Side-chain replacements in a minibinder against a Gordonia YbaB/EbfC protein

A phenylalanine on a loop near the target's N-terminus marks one end of a largely helical site, lined with leucines, methionines and glutamines. The target is a YbaB/EbfC family nucleoid-associated protein from Gordonia, and the binder is a 77-residue minibinder. All structures and outcomes described here are computed predictions, plausible but untested by experiment.

Target sequence: MTESFDPQQLQHRLLAMQEEIMAAELSGSSPGGEVAVTGDGVGRVSAVRIDPALDRDDLGRLQDLIVAALDDLADRREALAAAKTSALSGGFAAPTFDFGDDAAVPRTSDGLIDLG

Starting binder: SLREVIRVIEEALRTYDNAEDMLEFLIERFERIGSEEARVLVDVLRYSREEGFSYYGTTPMLRVVKRIFEAELARNN

This is the structural model for those sequences.
Amino acid sequence: MTESFDPQQLQHRLLAMQEEIMAAELSGSSPGGEVAVTGDGVGRVSAVRIDPALDRDDLGRLQDLIVAALDDLADRREALAAAKTSALSGGFAAPTFDFGDDAAVPRTSDGLIDLG
Amino acid sequence: SLREVIRVIEEALRTYDNAEDMLEFLIERFERIGSEEARVLVDVLRYSREEGFSYYGTTPMLRVVKRIFEAELARNN
Repeated sequence: MTESFDPQQLQHRLLAMQEEIMAAELSGSSPGGEVAVTGDGVGRVSAVRIDPALDRDDLGRLQDLIVAALDDLADRREALAAAKTSALSGGFAAPTFDFGDDAAVPRTSDGLIDLG
Repeated sequence: SLREVIRVIEEALRTYDNAEDMLEFLIERFERIGSEEARVLVDVLRYSREEGFSYYGTTPMLRVVKRIFEAELARNN
């Protein structure tokens, strides 16, 4: 009697997806690589690296580079979540026939991925 | 019912801008519904809260769950 919809199978797949997200190691960086930050898929940061050759004449620039690296890490977390949710959809009855990935999925104003 | 679970997810996504409040709302409402589909989601959402999943880590999951339930609802109509 497990033909079209099995809530327990959905629960198992959601929990497995969450564990994959938690186990992920992601890195975000400033555009020039001056600052890099490492974290997991849920939002924890575990390491920061700052190029020792960085000119310290302007602390504001360093602050901007840190924000840029954190923004890049946040973008990678969102891309990870999108990839895992796409894989989850592919396991159920309604995936598209010719399933292709979007390389650049724009965000809406409320932070949601705009698929349409 | 699937319809009621879908409605609760839609309300949560529209109403909250942070994971903690959104997850608390969802858990409370799904416990009140009490159906099998709601109960299995409660366990998942409690795990999300305990592990500290961010808003942006949680909302894609909720949107996929909503789409899955919508597809199942449509298949039965």

The binder met the site with helices 3 and 4 and the loop between them. Each variant was compared with the parent sequence, the best design up to that point.

Changing binder Glu36, Phe53 and Phe69 all to Tyr lowered predicted affinity. Glu36 in helix 3 had rested on target Pro7, the loop residue Phe53 on target Gln18, Ile21, Met22 and Val42, and Phe69 in helix 4 on target Phe5 and Leu10. The variant could not be placed reliably, perhaps because hydroxyls suited these mostly nonpolar patches poorly.

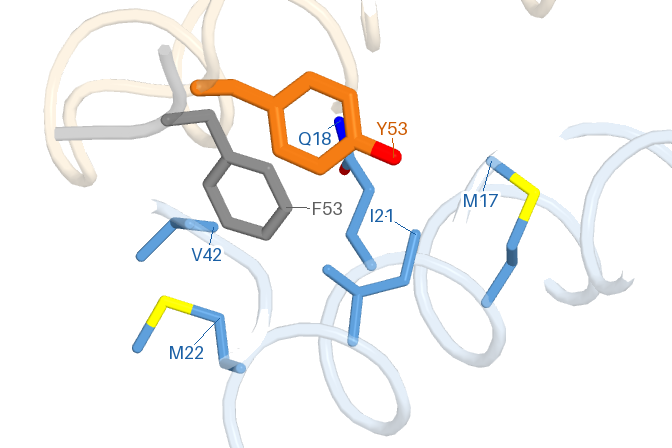
Phe53 to Tyr beside target Gln18, Ile21, Met22 and Val42, with the old side chain gray, the new one orange and the target blue. Here and below, any dashes link polar atoms that lie close in one sampled model; only those that persist from model to model count as bonds in the text.

A helix 4 variant with Tyr56 to Ala, Pro60 to Ser and Val64 to Asn also ranked lower. The original residues had covered target Glu78, Thr85 and Leu88. Smaller or more polar side chains probably offered too little nonpolar surface, and no dependable pose emerged.

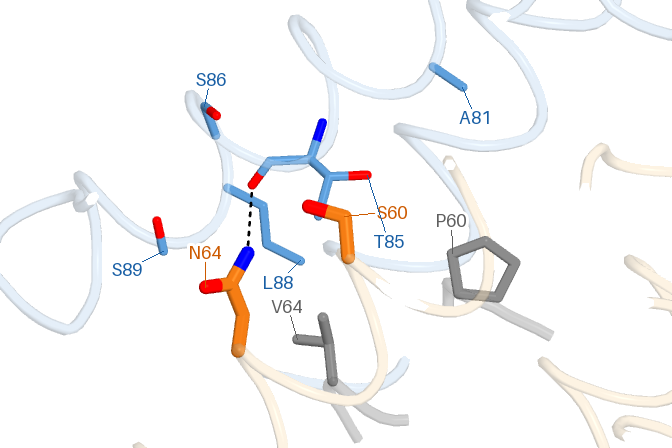
Val64 to Asn and Pro60 to Ser near target Thr85, Leu88 and Ser89.

Predicted affinity fell sharply with Phe53 to Val, Phe69 to Leu and Glu72 to Lys. Glu72 in helix 4 had shared target Phe5 with Phe69. Losing aromatic rings at both ends of the interface may explain why the binding mode became uncertain.

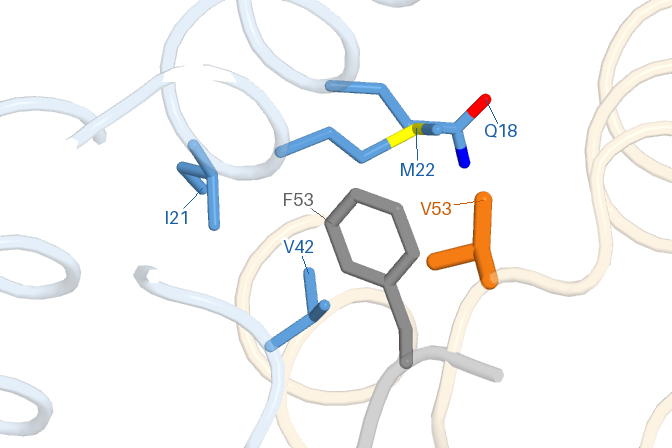
Phe53 to Val beside target Gln18, Ile21, Met22 and Val42.

Val40 to Asp, Tyr47 to Met and Glu72 to Met together scored below the parent sequence. In helix 3, Asp40 kept valine's contacts with target Pro7 and Gln11, but Met47 reached only target Leu15 and Gln18, giving up Met22. Met72 still touched target Phe5, and the Val44 backbone gained a hydrogen bond to target Gln18. The narrower reach at 47 or the charge at 40 may have outweighed that gain.

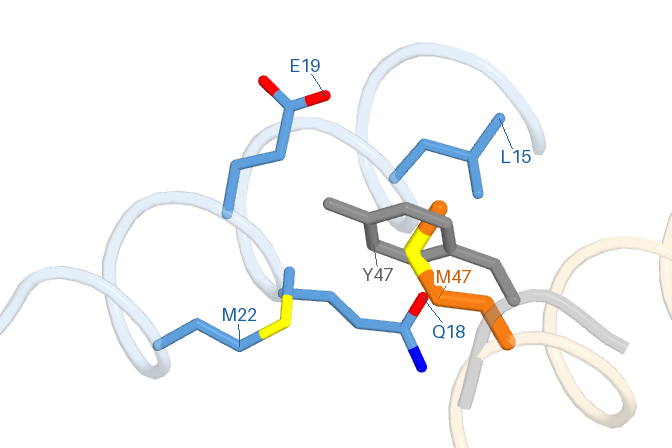
Tyr47 to Met near target Leu15, Gln18 and Met22.

With Asp43 to Ser, Glu51 to Ile and Phe69 to Glu, predicted affinity decreased. In helix 3, Asp43 had hydrogen-bonded to target Gln11 and Glu51 had lain against target Met22. No trustworthy complex was obtained, though a charge at 69, facing target Phe5 and Leu10, was a likely liability.

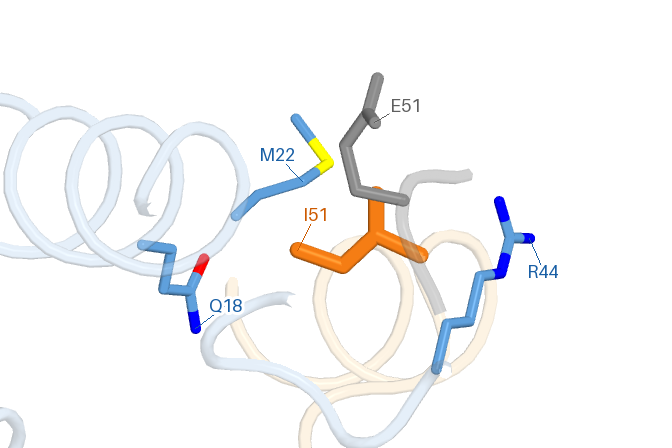
Glu51 to Ile near target Met22 and Arg44.

The pair Leu41 to Tyr and Val64 to Ile ranked far lower. Leu41 in helix 3 had only grazed target Leu14, so a bulky ring there might have disturbed the binder's own packing. Without a reliable pose, this remained conjecture.

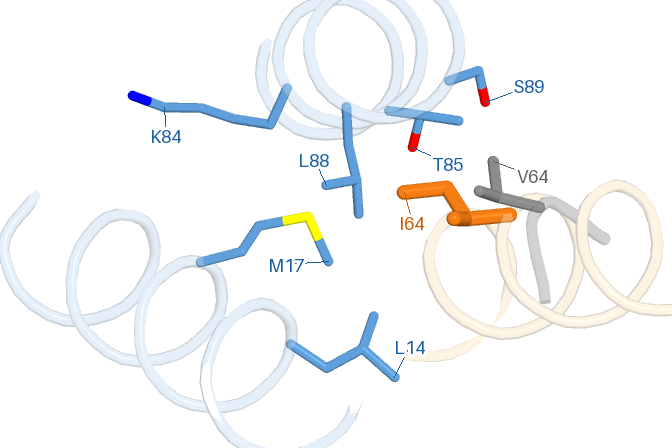
Val64 to Ile near target Thr85, Leu88 and Ser89.

When Val40 to Tyr accompanied Val64 to Ile, predicted affinity was essentially unchanged. Tyr40 added target Gln8 to its contacts, while Ile64 kept target Thr85 and exchanged Leu88 for Ser89. Since isoleucine was tolerated here, Tyr41 became the likelier cause of the preceding loss.

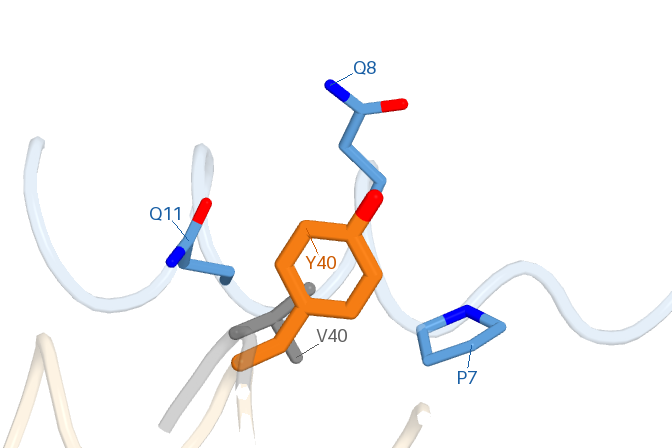
Val40 to Tyr beside target Pro7, Gln8 and Gln11.

Predicted affinity rose with Tyr47 to Phe, Tyr56 to Phe and Val64 to Leu, and this variant became the parent sequence. Both rings kept their partners, target Leu15, Gln18 and Met22 for Phe47 and target Glu78 for Phe56, suggesting that the hydroxyls were dispensable. Leu64 spanned target Thr85, Leu88 and Ser89. Its longer reach may have helped, although the replacements were not tested separately.

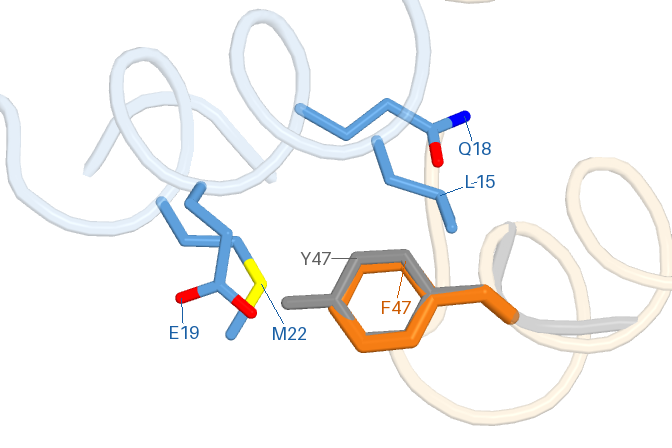
Tyr47 to Phe near target Leu15, Gln18 and Met22, with the old binder laid onto the new pose.

Phe53 to Trp, Ser54 to Tyr and Gly57 to Tyr scored far below this parent sequence. Tyr57 in helix 4 reached target Ile21, Gly41, Val42 and Ala81 and hydrogen-bonded to the Gly41 backbone. However, Trp53 retained only target Gln18, and Tyr54 in the loop lost serine's faint contact with target Val42. The binder shifted, breaking a salt bridge from Glu51 to target Arg44 and parting Pro60 from target Thr85. The large rings probably crowded a patch that phenylalanine had fitted well.

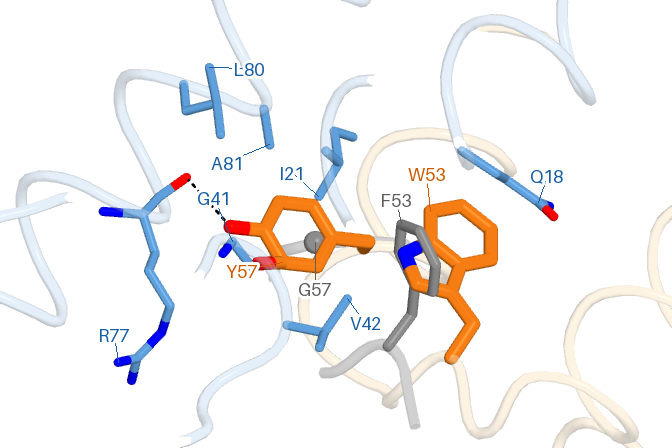
Phe53 to Trp and Gly57 to Tyr among target Gln18, Ile21, Gly41, Val42 and Ala81.

Combining Asp17 to Leu, Glu36 to Val and Phe53 to Lys caused a large fall in predicted affinity. Asp17, in a loop, had made no lasting contact with the target. The pose was unresolved, but a charged lysine seemed a poor substitute for the ring against target Ile21, Met22 and Val42.

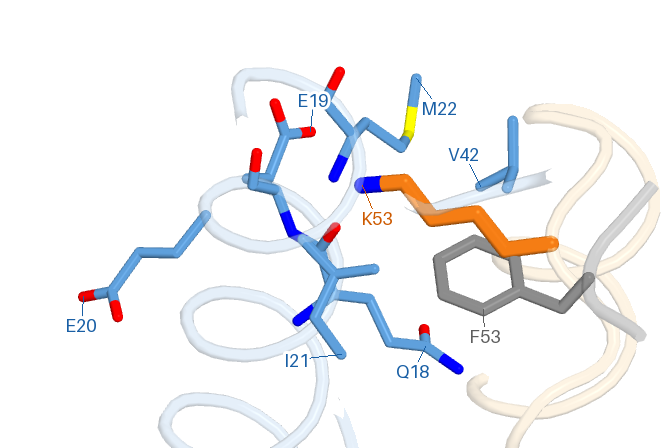
Phe53 to Lys near target Ile21, Met22 and Val42, with the variant laid onto the earlier design's pose.

The variant carrying Phe56 to Trp, Pro60 to Gly and Leu64 to His ranked lower. Trp56 still met target Glu78, and His64 hydrogen-bonded to the backbone of target Leu88. Yet His64 left target Thr85, Gly60 scarcely reached it, and the binder moved, separating Ile68 from target Phe92. The new bond apparently did not repay the lost packing.

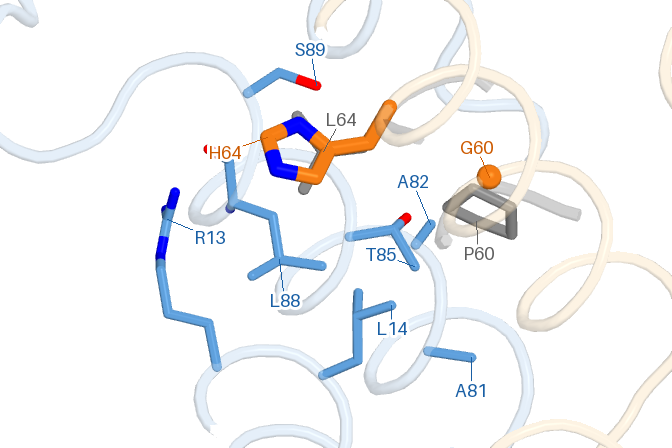
Leu64 to His and Pro60 to Gly near target Thr85, Leu88 and Ser89.

Val40 to Ala with Pro60 to Glu increased predicted affinity greatly, and both were carried forward. Ala40 kept target Pro7 and its backbone hydrogen bond to target Gln11, though it no longer packed against that glutamine. Glu60 still touched target Thr85. Binder Glu37 now reached target Pro7, and Phe56 reached target Ala81. These modest changes hardly explained so large a gain; both new residues favor helices, which may have contributed.

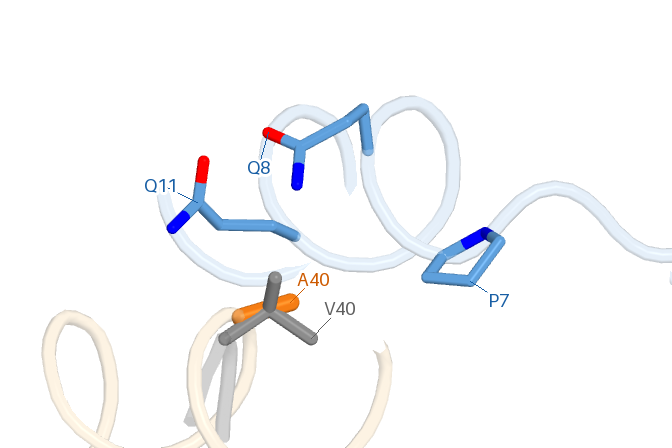
Val40 to Ala beside target Pro7, Gln8 and Gln11.

Val44 to Pro, Gly57 to Glu and Arg67 to Lys scored above the parent sequence and were retained. Pro44 in helix 3 kept valine's contacts with target Gln11, Leu14 and Leu15 and added a backbone hydrogen bond to target Gln18. Glu57 lay against target Ala81 and formed a salt bridge with target Arg77. Lys67 in helix 4 gave up a marginal contact with target Ser89. The new polar interactions plausibly outweighed the loss of the Asp43 hydrogen bond and the Glu37 and Glu60 contacts.

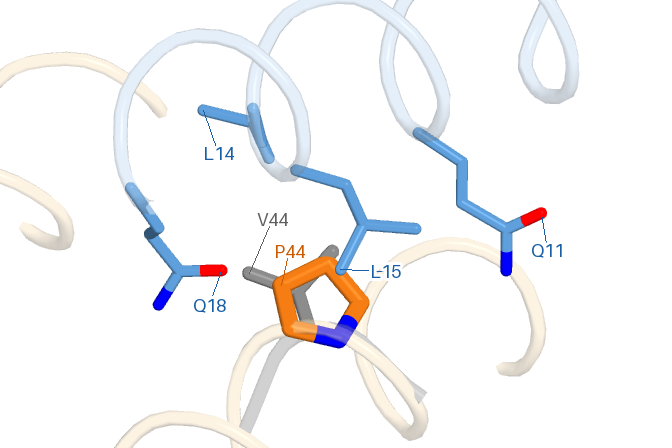
Val44 to Pro among target Gln11, Leu14, Leu15 and Gln18.

Predicted affinity dropped steeply with Pro44 to Leu and Phe53 to Tyr. No credible pose remained. Leucine may have been too large for the space beside target Leu14 and Leu15, where valine and proline had fitted, but Tyr53 had also appeared in an earlier losing variant.

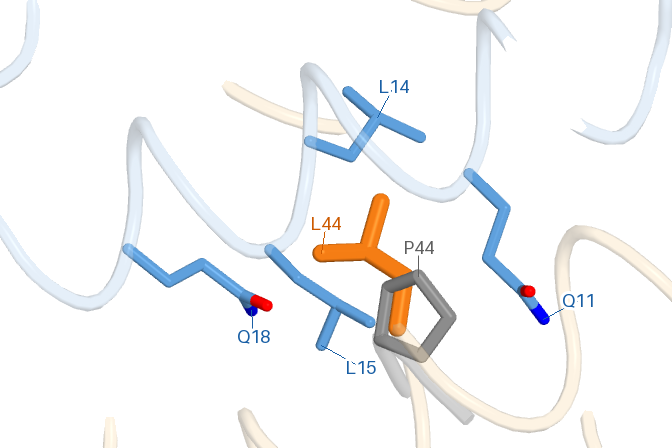
Pro44 to Leu near target Gln11, Leu14, Leu15 and Gln18, with the variant laid onto the earlier design's pose.

Val5 to Ile, Asp43 to Pro and Glu51 to Tyr left the ranking about level, and the parent sequence stood. Ile5 in helix 1 stayed clear of the target, Pro43 settled against target Gln11, and Tyr51 touched target Met22 as glutamate had. Binder Glu37 regained target Pro7 while binder Leu2 lost target Phe5, so the small changes may have cancelled.

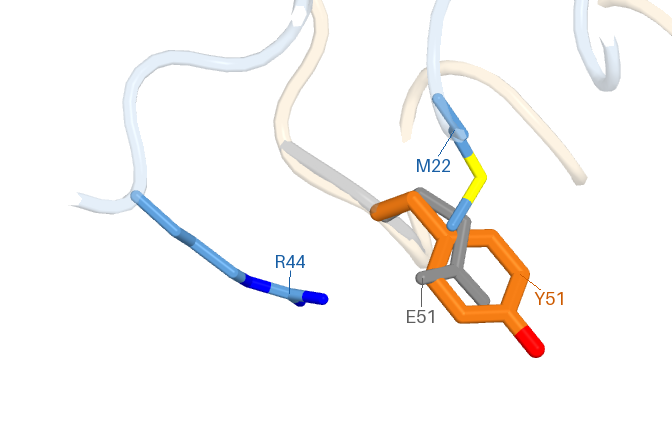
Glu51 to Tyr near target Met22 and Arg44.

Glu36 to Leu with Phe53 to Thr decreased predicted affinity. Leu36 preserved the contact with target Pro7, but Thr53 made no stable contact, presumably being too short to reach the ring's former partners. Phe47 also lost target Leu15, and the salt bridge from Glu57 to target Arg77 disappeared.

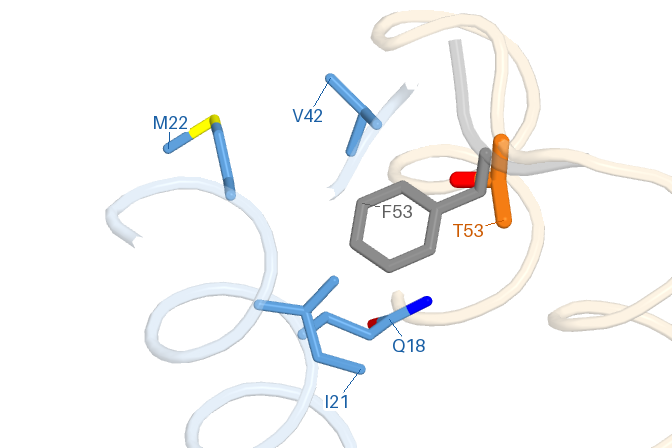
Phe53 to Thr near target Gln18, Ile21, Met22 and Val42.

The best design overall carried Ala40, Pro44, Phe47, Phe56, Glu57, Glu60, Leu64 and Lys67. It ranked far higher than the starting binder, and its interface was predicted with confidence.

Final binder: SLREVIRVIEEALRTYDNAEDMLEFLIERFERIGSEEARALVDPLRFSREEGFSYFETTEMLRLVKKIFEAELARNN

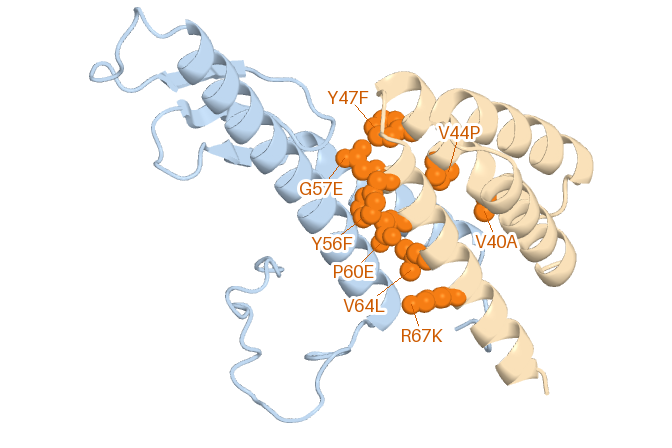
The final complex, with the target pale blue, the binder pale orange and the side chains that differ from the start as orange spheres.

The predictions favored phenylalanine at binder position 53, against target Gln18, Ile21, Met22 and Val42, and at 69, against target Phe5 and Leu10. Every variant that altered either ranked lower, though always alongside other replacements. They also favored phenylalanine at 47 and 56, compact residues at 40 and 44, leucine at 64 over target Thr85 and Leu88, and glutamate at 60 and at 57, the latter facing target Arg77. Binder Met61 and Val65 covered target Leu14, and Ser48 hydrogen-bonded to target Gln18, but none was varied. Positions 43 and 51 appeared more tolerant. The predictions argued against polar residues at 64, charge at 53 or 69, added bulk at 41 or 44, and a cluster of large rings around the loop.